Editing a minibinder against a bacterial CBS domain protein

The target is a bacterial CBS domain-containing protein, and the sequence used here may be just one domain of it. Its binding site is a group of helices and their adjoining loops, with a mix of hydrophobic and charged side chains.

Target: MNVEDVLRGKSLGSGESGPVATIRPDSTVADVVVALREQNIGALVVSSDGSHVDGIISERDIVRLLGEGSTPALEQVVSEVMSTNVRTCSMTDQLAELAQQMTVNRIRHLIVASEGRMVGIVSIGDVVKSRLDQLEEEKARLADENESITEYIQTGR

Starting binder, 69 residues: PPPSDLPPELRRGLQWLLRPEKRYALNNGKEEAFEPIKRRFVKNGWLSAAEAEEAAAHPAPFDPYDDWQ

Computed backbone of the complex, before any changes:
């Protein structure tokens, strides 16, 4: 399973390249709060033109900022509080390889870029599902082996 | 203390941020870590104490990736 397969299943991965939720860098933190709730999402891509990635700002970033801030915190400008360390992947990347990248860098989301444009997001949830299926298969195999060992101990030792 | 003058959509967004299912990314669902955030929203006049308590009253799920970016 690759990134393109995941995006296609989300309906946002159409050839029309459904837009990633964005907010402009000159917006305020108050604008971010409204946008996150209206779209019921955990993060927004900061972009001045809807295509170029300037940064990312998350629900987590907002709550930390507001939980430590004074009254003017809602009026702060997104470009001043966003993360510029944005990680990307391509449409052809395998989810198993992304698991390694996300784990090493502790990243919950990767922005999907195609031909210099953002086209979607891959979550750790997508990756964990693939990993969970592998672990369930291995667990079932080990359970069979463990049952055989248990019977040996109980009957022969 | 006077009522908040914030726009309704912003007040709803602030309440939405305090709900347990939306704060797993911040504090691993630990109520103690969330209490200072509730107090800050009330201290700043963004929400009433009743609004903040109501928004925060739901149990938070555990998220093992809470400290990730």

Every structure here is a model, and every effect on binding is predicted from those models rather than measured. The binder meets the site with two helices and a C-terminal tail. Edits always refer to binder residues, and each trial is built on and compared with the running best, which begins as the starting design.

Trial 1. R40->K + D63->Q. R40, on the binder's second helix, rests against target G67, while D63 in the tail forms a salt bridge with target R108. The result is expected to be a stronger binder and becomes the running best, carrying both edits forward. K40 keeps the G67 contact, and Q63 has no lasting partner. Elsewhere, binder L17 reaches target E59 and binder W46 hydrogen-bonds to the backbone of target T71, though the tail loses other contacts. The salt bridge appears dispensable, but neither edit can be credited alone.

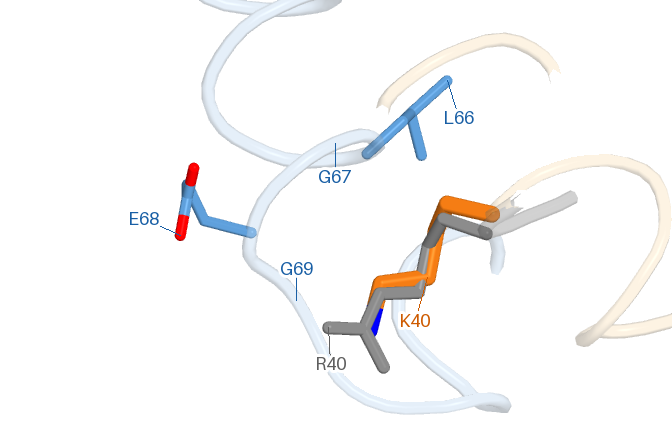
R40->K beside target L66, G67, E68 and G69, with the old side chain in gray, the new one in orange and target residues in blue. The close-ups each come from a single predicted structure, whose polar contacts are dashed; the discussion ignores those that don't recur across predictions.

Trial 2. G13->F + L26->F + F41->Y. On the first helix, G13 grazes target V33 and R37, and L26 lies against target E59, R60 and V63. F41, on the second, contacts target L66. A much weaker binder is expected. F13 reaches target V33, L36, E59 and I62, but F26 and Y41 hardly engage, the binder shifts, and its L10 loses target A30 and V33. A ring in place of glycine may wedge the helix out of position.

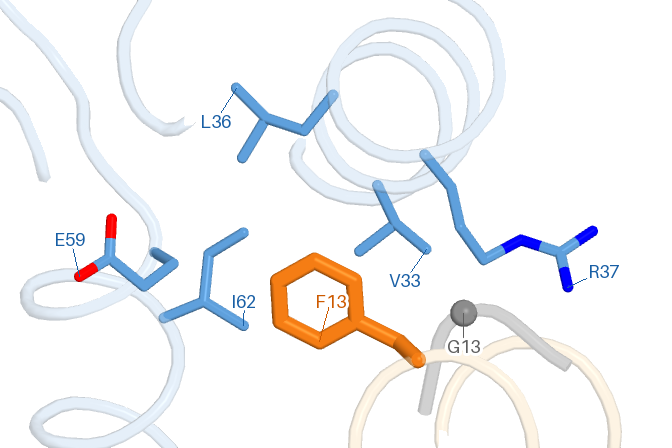
G13->F with target V33, L36, R37, E59 and I62.

Trial 3. G13->D + F34->Q. G13 sits just within reach of target V33 and R37; F34, on the second helix, has no regular target partner. This variant is expected to be a far weaker binder. The model cannot place it reliably, so its contacts are unknown. Position 13 may lack room for a side chain, and losing F34 could disturb the binder's own core.

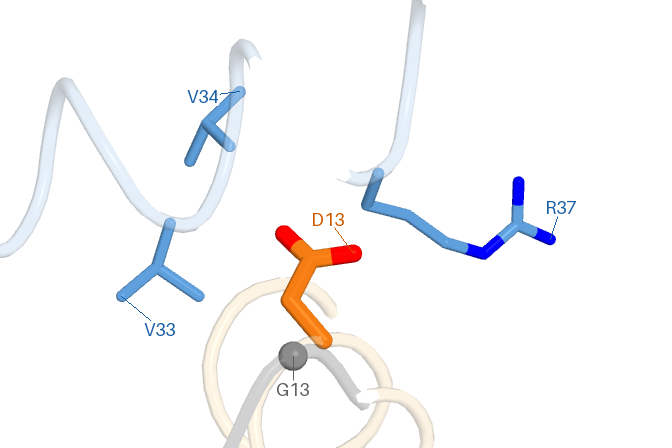
G13->D with target V33, V34 and R37.

Trial 4. W16->I + I37->Y. W16, on the first helix, spreads across target L36, R37, N40 and E59 and hydrogen-bonds to N40. I37, on the second, touches target V63. Together the edits are expected to give a much weaker binder. I16 retains only R37, while Y37 keeps V63 and adds target G67. Isoleucine has neither tryptophan's broad face nor its hydrogen-bond donor, which probably outweighs that addition.

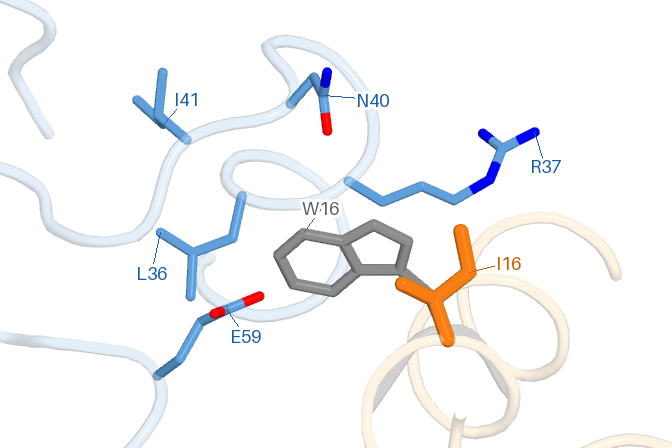
W16->I with target L36, R37, N40, I41 and E59.

Trial 5. L10->I + W16->F + N44->H. L10, on the first helix, nestles among target A30, V33, V34 and L74. W16 covers target L36, R37, N40 and E59, and N44, on the second helix, touches target T71. The design is expected to be a weaker binder. H44 adds target S70 and a hydrogen bond to T71, but I10 holds only A30, and F16 keeps R37 and N40 without the hydrogen bond. Even conservative swaps seem to loosen the first helix's fit.

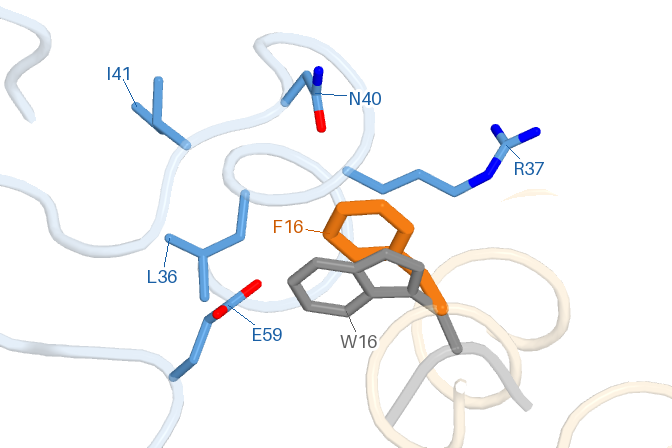
W16->F with target L36, R37, N40, I41 and E59.

Trial 6. L6->V + K40->G + N44->L. L6, in the N-terminal loop, brushes target L74; K40 meets target G67, and N44 meets target T71. The expectation is a far weaker binder. V6 and G40 have no stable contacts, L44 only skims target S70 and T71, and binder W46 loses its hydrogen bond to T71. Glycine at 40 removes a contact and may also destabilize the second helix.

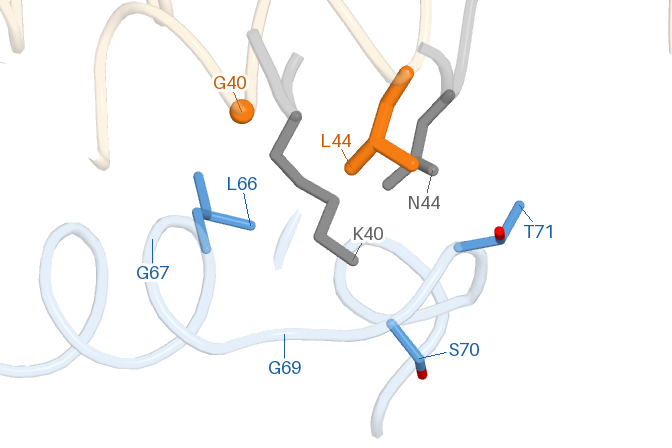
N44->L and K40->G with target L66, G67, G69, S70 and T71.

Trial 7. L10->V + L17->N. Both leucines belong to the first helix: L10 contacts target A30, V33, V34 and L74, and L17 contacts target V33, E59 and V63. This pair is expected to make a much weaker binder. V10 keeps A30 and V34, N17 keeps only V63, and the binder moves, with its W16 leaving target L36 and E59. A shorter side chain and a polar one probably leave this hydrophobic surface poorly covered.

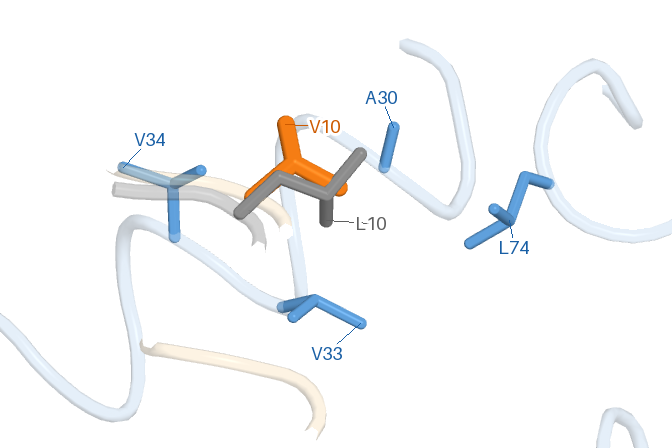
L10->V with target A30, V33, V34 and L74.

Trial 8. L10->Y + L17->F. The same leucines, which flank target V33, now become aromatic. Again a far weaker binder is expected. F17 keeps leucine's partners and adds target I62, but Y10 loses target V33 and L74, and binder L14 also leaves V33. Since smaller and larger residues both lose contacts at position 10, shape seems to matter more there than size.

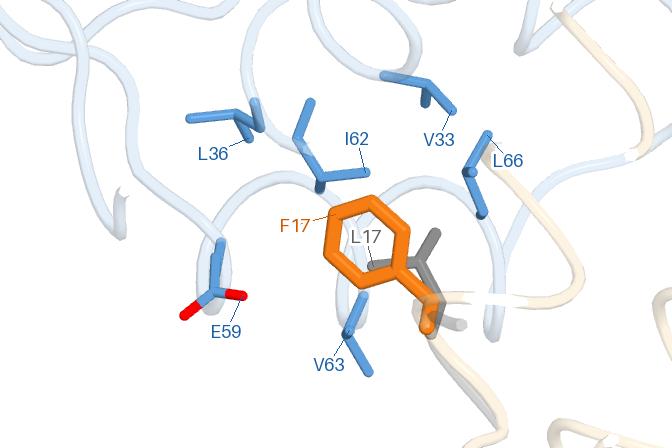
L17->F with target V33, L36, E59, I62, V63 and L66.

Trial 9. L6->F + E9->I + I37->V. L6 is at the fringe of target L74, E9 on the first helix touches target V34, and I37 touches target V63. The variant is expected to be a weaker binder. F6 settles on L74, I9 adds target E38, and V37 adds target G67, while binder L10 loses L74. F6 may simply displace L10, but the contacts do not clearly explain the result.

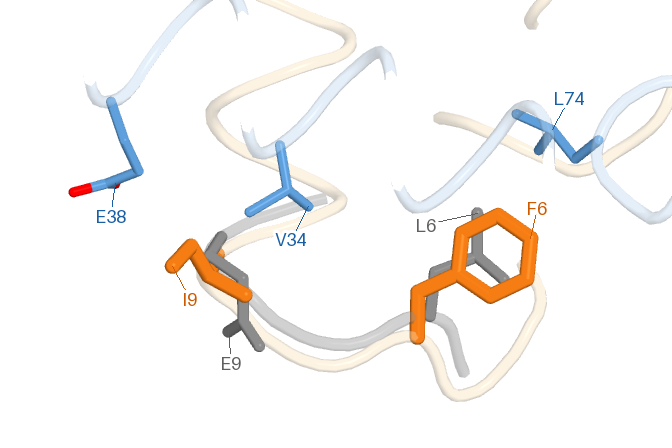
E9->I and L6->F with target V34, E38 and L74.

Trial 10. R12->K + L17->H. R12, on the first helix, lies against target R37 despite their like charges, and L17 touches target V33, E59 and V63. These edits are expected to yield a weaker binder. K12 stays on R37 without the close charge pairing. H17 hydrogen-bonds to E59 and reaches target L36, but gives up V33. The new bond may not repay the cost of putting a polar ring among hydrophobic residues.

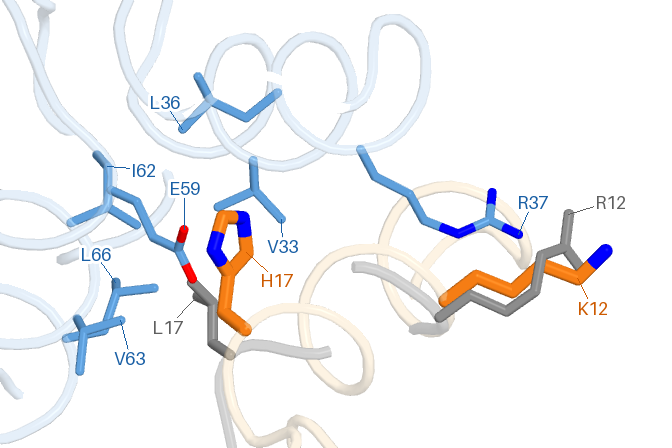
L17->H and R12->K with target V33, L36, R37, E59, I62, V63 and L66.

Trial 11. L10->I + F34->P + N44->Y. L10 fills the patch of target A30, V33, V34 and L74, F34 makes no consistent target contact, and N44 touches target T71. A much weaker binder is the expected result. Y44 adds target S70 and a hydrogen bond to the backbone of target G69, but I10 again holds only A30 and the binder shifts. P34 stays off the target and may distort the second helix, as proline lacks the backbone NH that helices use.

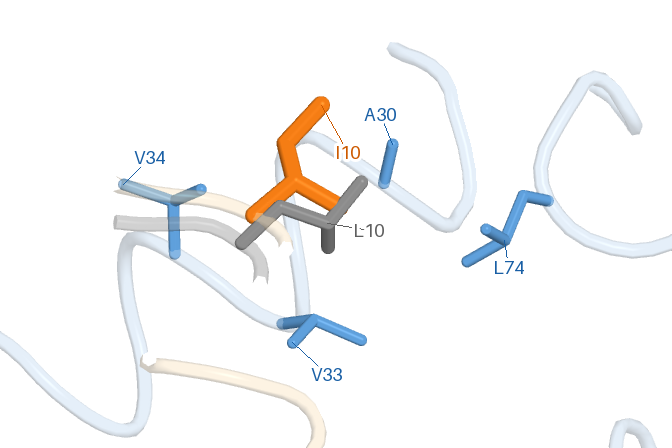
L10->I with target A30, V33, V34 and L74.

Trial 12. L6->F + F41->I + N44->T. L6 lightly touches target L74, F41 rests on target L66, and N44 on target T71. This combination is expected to be a far weaker binder. F6 and T44 find no lasting partners, I41 scarcely reaches L66, and the binder repositions, costing its L14, L17 and K40 contacts. Isoleucine may be too short to replace the ring, and both second-helix substitutions are beta-branched, which helices tend to disfavor.

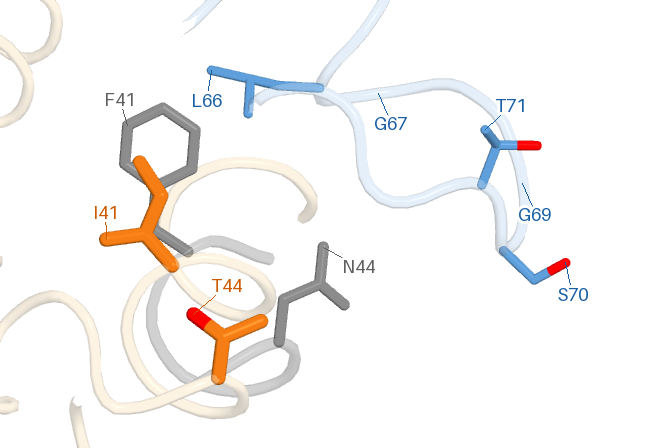
N44->T and F41->I with target L66, G67, G69, S70 and T71.

Trial 13. L10->A + R12->K + F41->Y. L10 occupies its hydrophobic patch around target V33, R12 leans on target R37, and F41 on target L66. The design is expected to be a much weaker binder. No trustworthy placement emerges, so any explanation is tentative. Alanine would leave most of leucine's space empty, and tyrosine adds a hydroxyl at a hydrophobic contact.

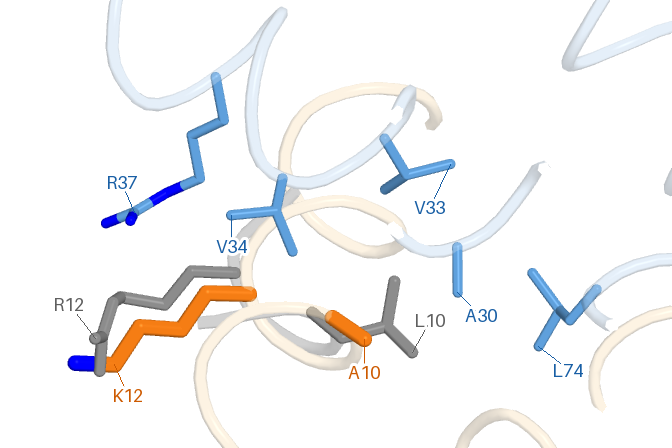
L10->A and R12->K with target A30, V33, V34, R37 and L74.

Trial 14. P20->K + K40->R + D67->G. Neither P20, on the first helix, nor D67, in the tail, has a regular target contact in the running best; K40 touches target G67. The result is expected to be a stronger binder, and all three edits pass into the new running best. K20 lies against target E59, R40 keeps its predecessor's contact, and binder G67 stays free. The binder shifts: its E21 gains a salt bridge with target R60 and its L17 reaches target I62, while its K22 loses a salt bridge with E59. Removing proline may let the helix seat better, though no edit is isolated.

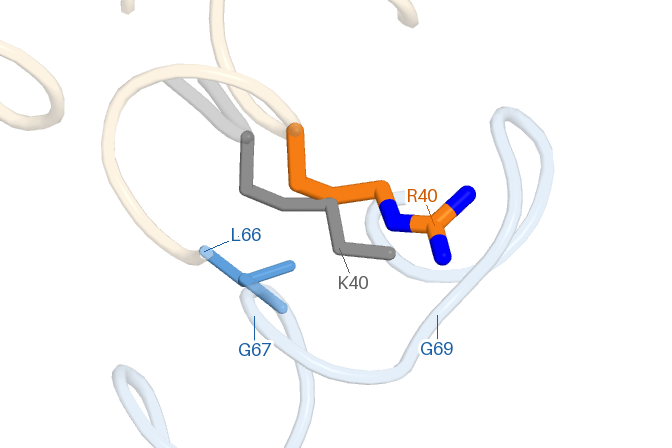
K40->R with target L66, G67 and G69.

Trial 15. E21->D + N44->A. E21, on the first helix, pairs with target R60 and touches target V63. N44 now hydrogen-bonds to the backbone of target G69 and contacts target S70 and T71. The variant is expected to be a comparable binder, and the running best stays. D21 preserves both of glutamate's interactions. A44 loses asparagine's, but binder R40 takes over the bond to G69, which may compensate.

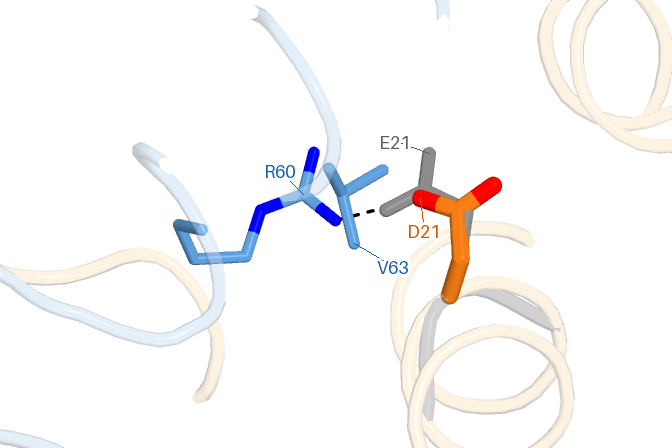
E21->D with target R60 and V63.

Trial 16. E9->D + F41->E. E9 touches target V34, and F41 touches target L66. A weaker binder is expected. D9 keeps V34 but brings its charge near target E38. E41 hardly meets L66, binder I37 loses target V63, and binder N44 loses its bond to target G69. Repulsion at one position and a charge facing leucine at the other could both contribute.

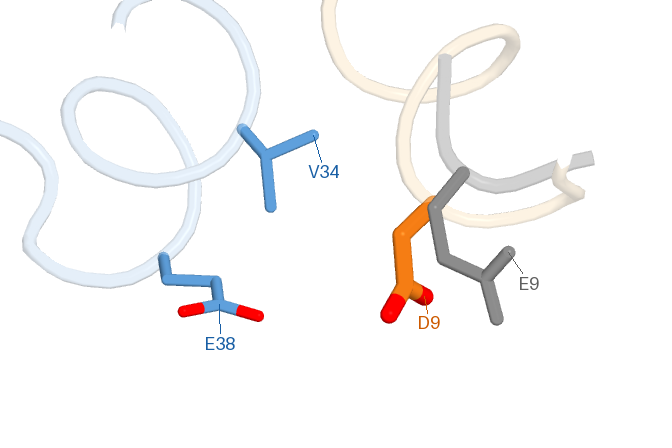
E9->D with target V34 and E38.

The overall best is the design from trial 14, expected to be a much stronger binder than the start, with a confidently modelled interface. Position 40 has returned to arginine, so the net edits are P20->K + D63->Q + D67->G.

Final binder: PPPSDLPPELRRGLQWLLRKEKRYALNNGKEEAFEPIKRRFVKNGWLSAAEAEEAAAHPAPFQPYDGWQ

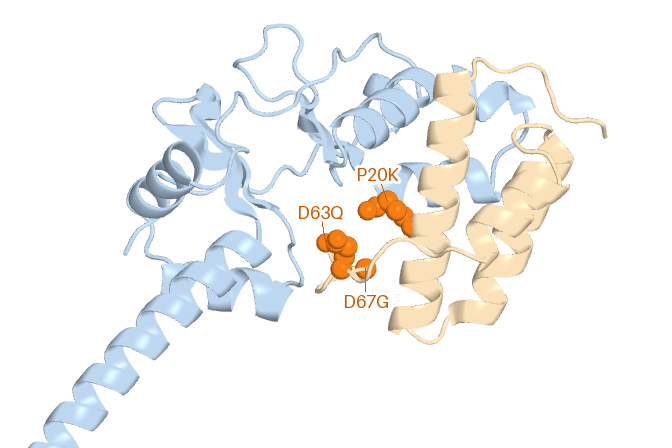
The whole final complex, with the target in pale blue, the binder in pale orange and side chains that differ from the start as orange spheres.

The predictions favor a closely fitted hydrophobic center, although every trial combines edits and single-position lessons remain inferences. On the binder's first helix, that means leucine at 10 for target A30, V33, V34 and L74, glycine at 13, tryptophan at 16 across target L36, R37 and N40, and leucine at 17 for target V33, I62 and V63. On the second, it means isoleucine at 37 against target V63 and phenylalanine at 41 against target L66. Binder W46, on target L66, A73 and L74, and W68, on target T103 and R106 to R108, also carry the modelled interface but are never varied.

Around that center, the models favor complementary charges: lysine at binder position 20 by target E59, and either acidic residue at 21 for target R60. Arginine and lysine both appear acceptable at 40, N44 seems replaceable by alanine, and the tail can apparently spare its aspartates at 63 and 67. The predictions argue against reshaping L10, shrinking W16, filling position 13, placing polar groups at 17 or 41, and putting proline or glycine into the second helix. Added contacts seem to be worth little when they come at the expense of the hydrophobic fit.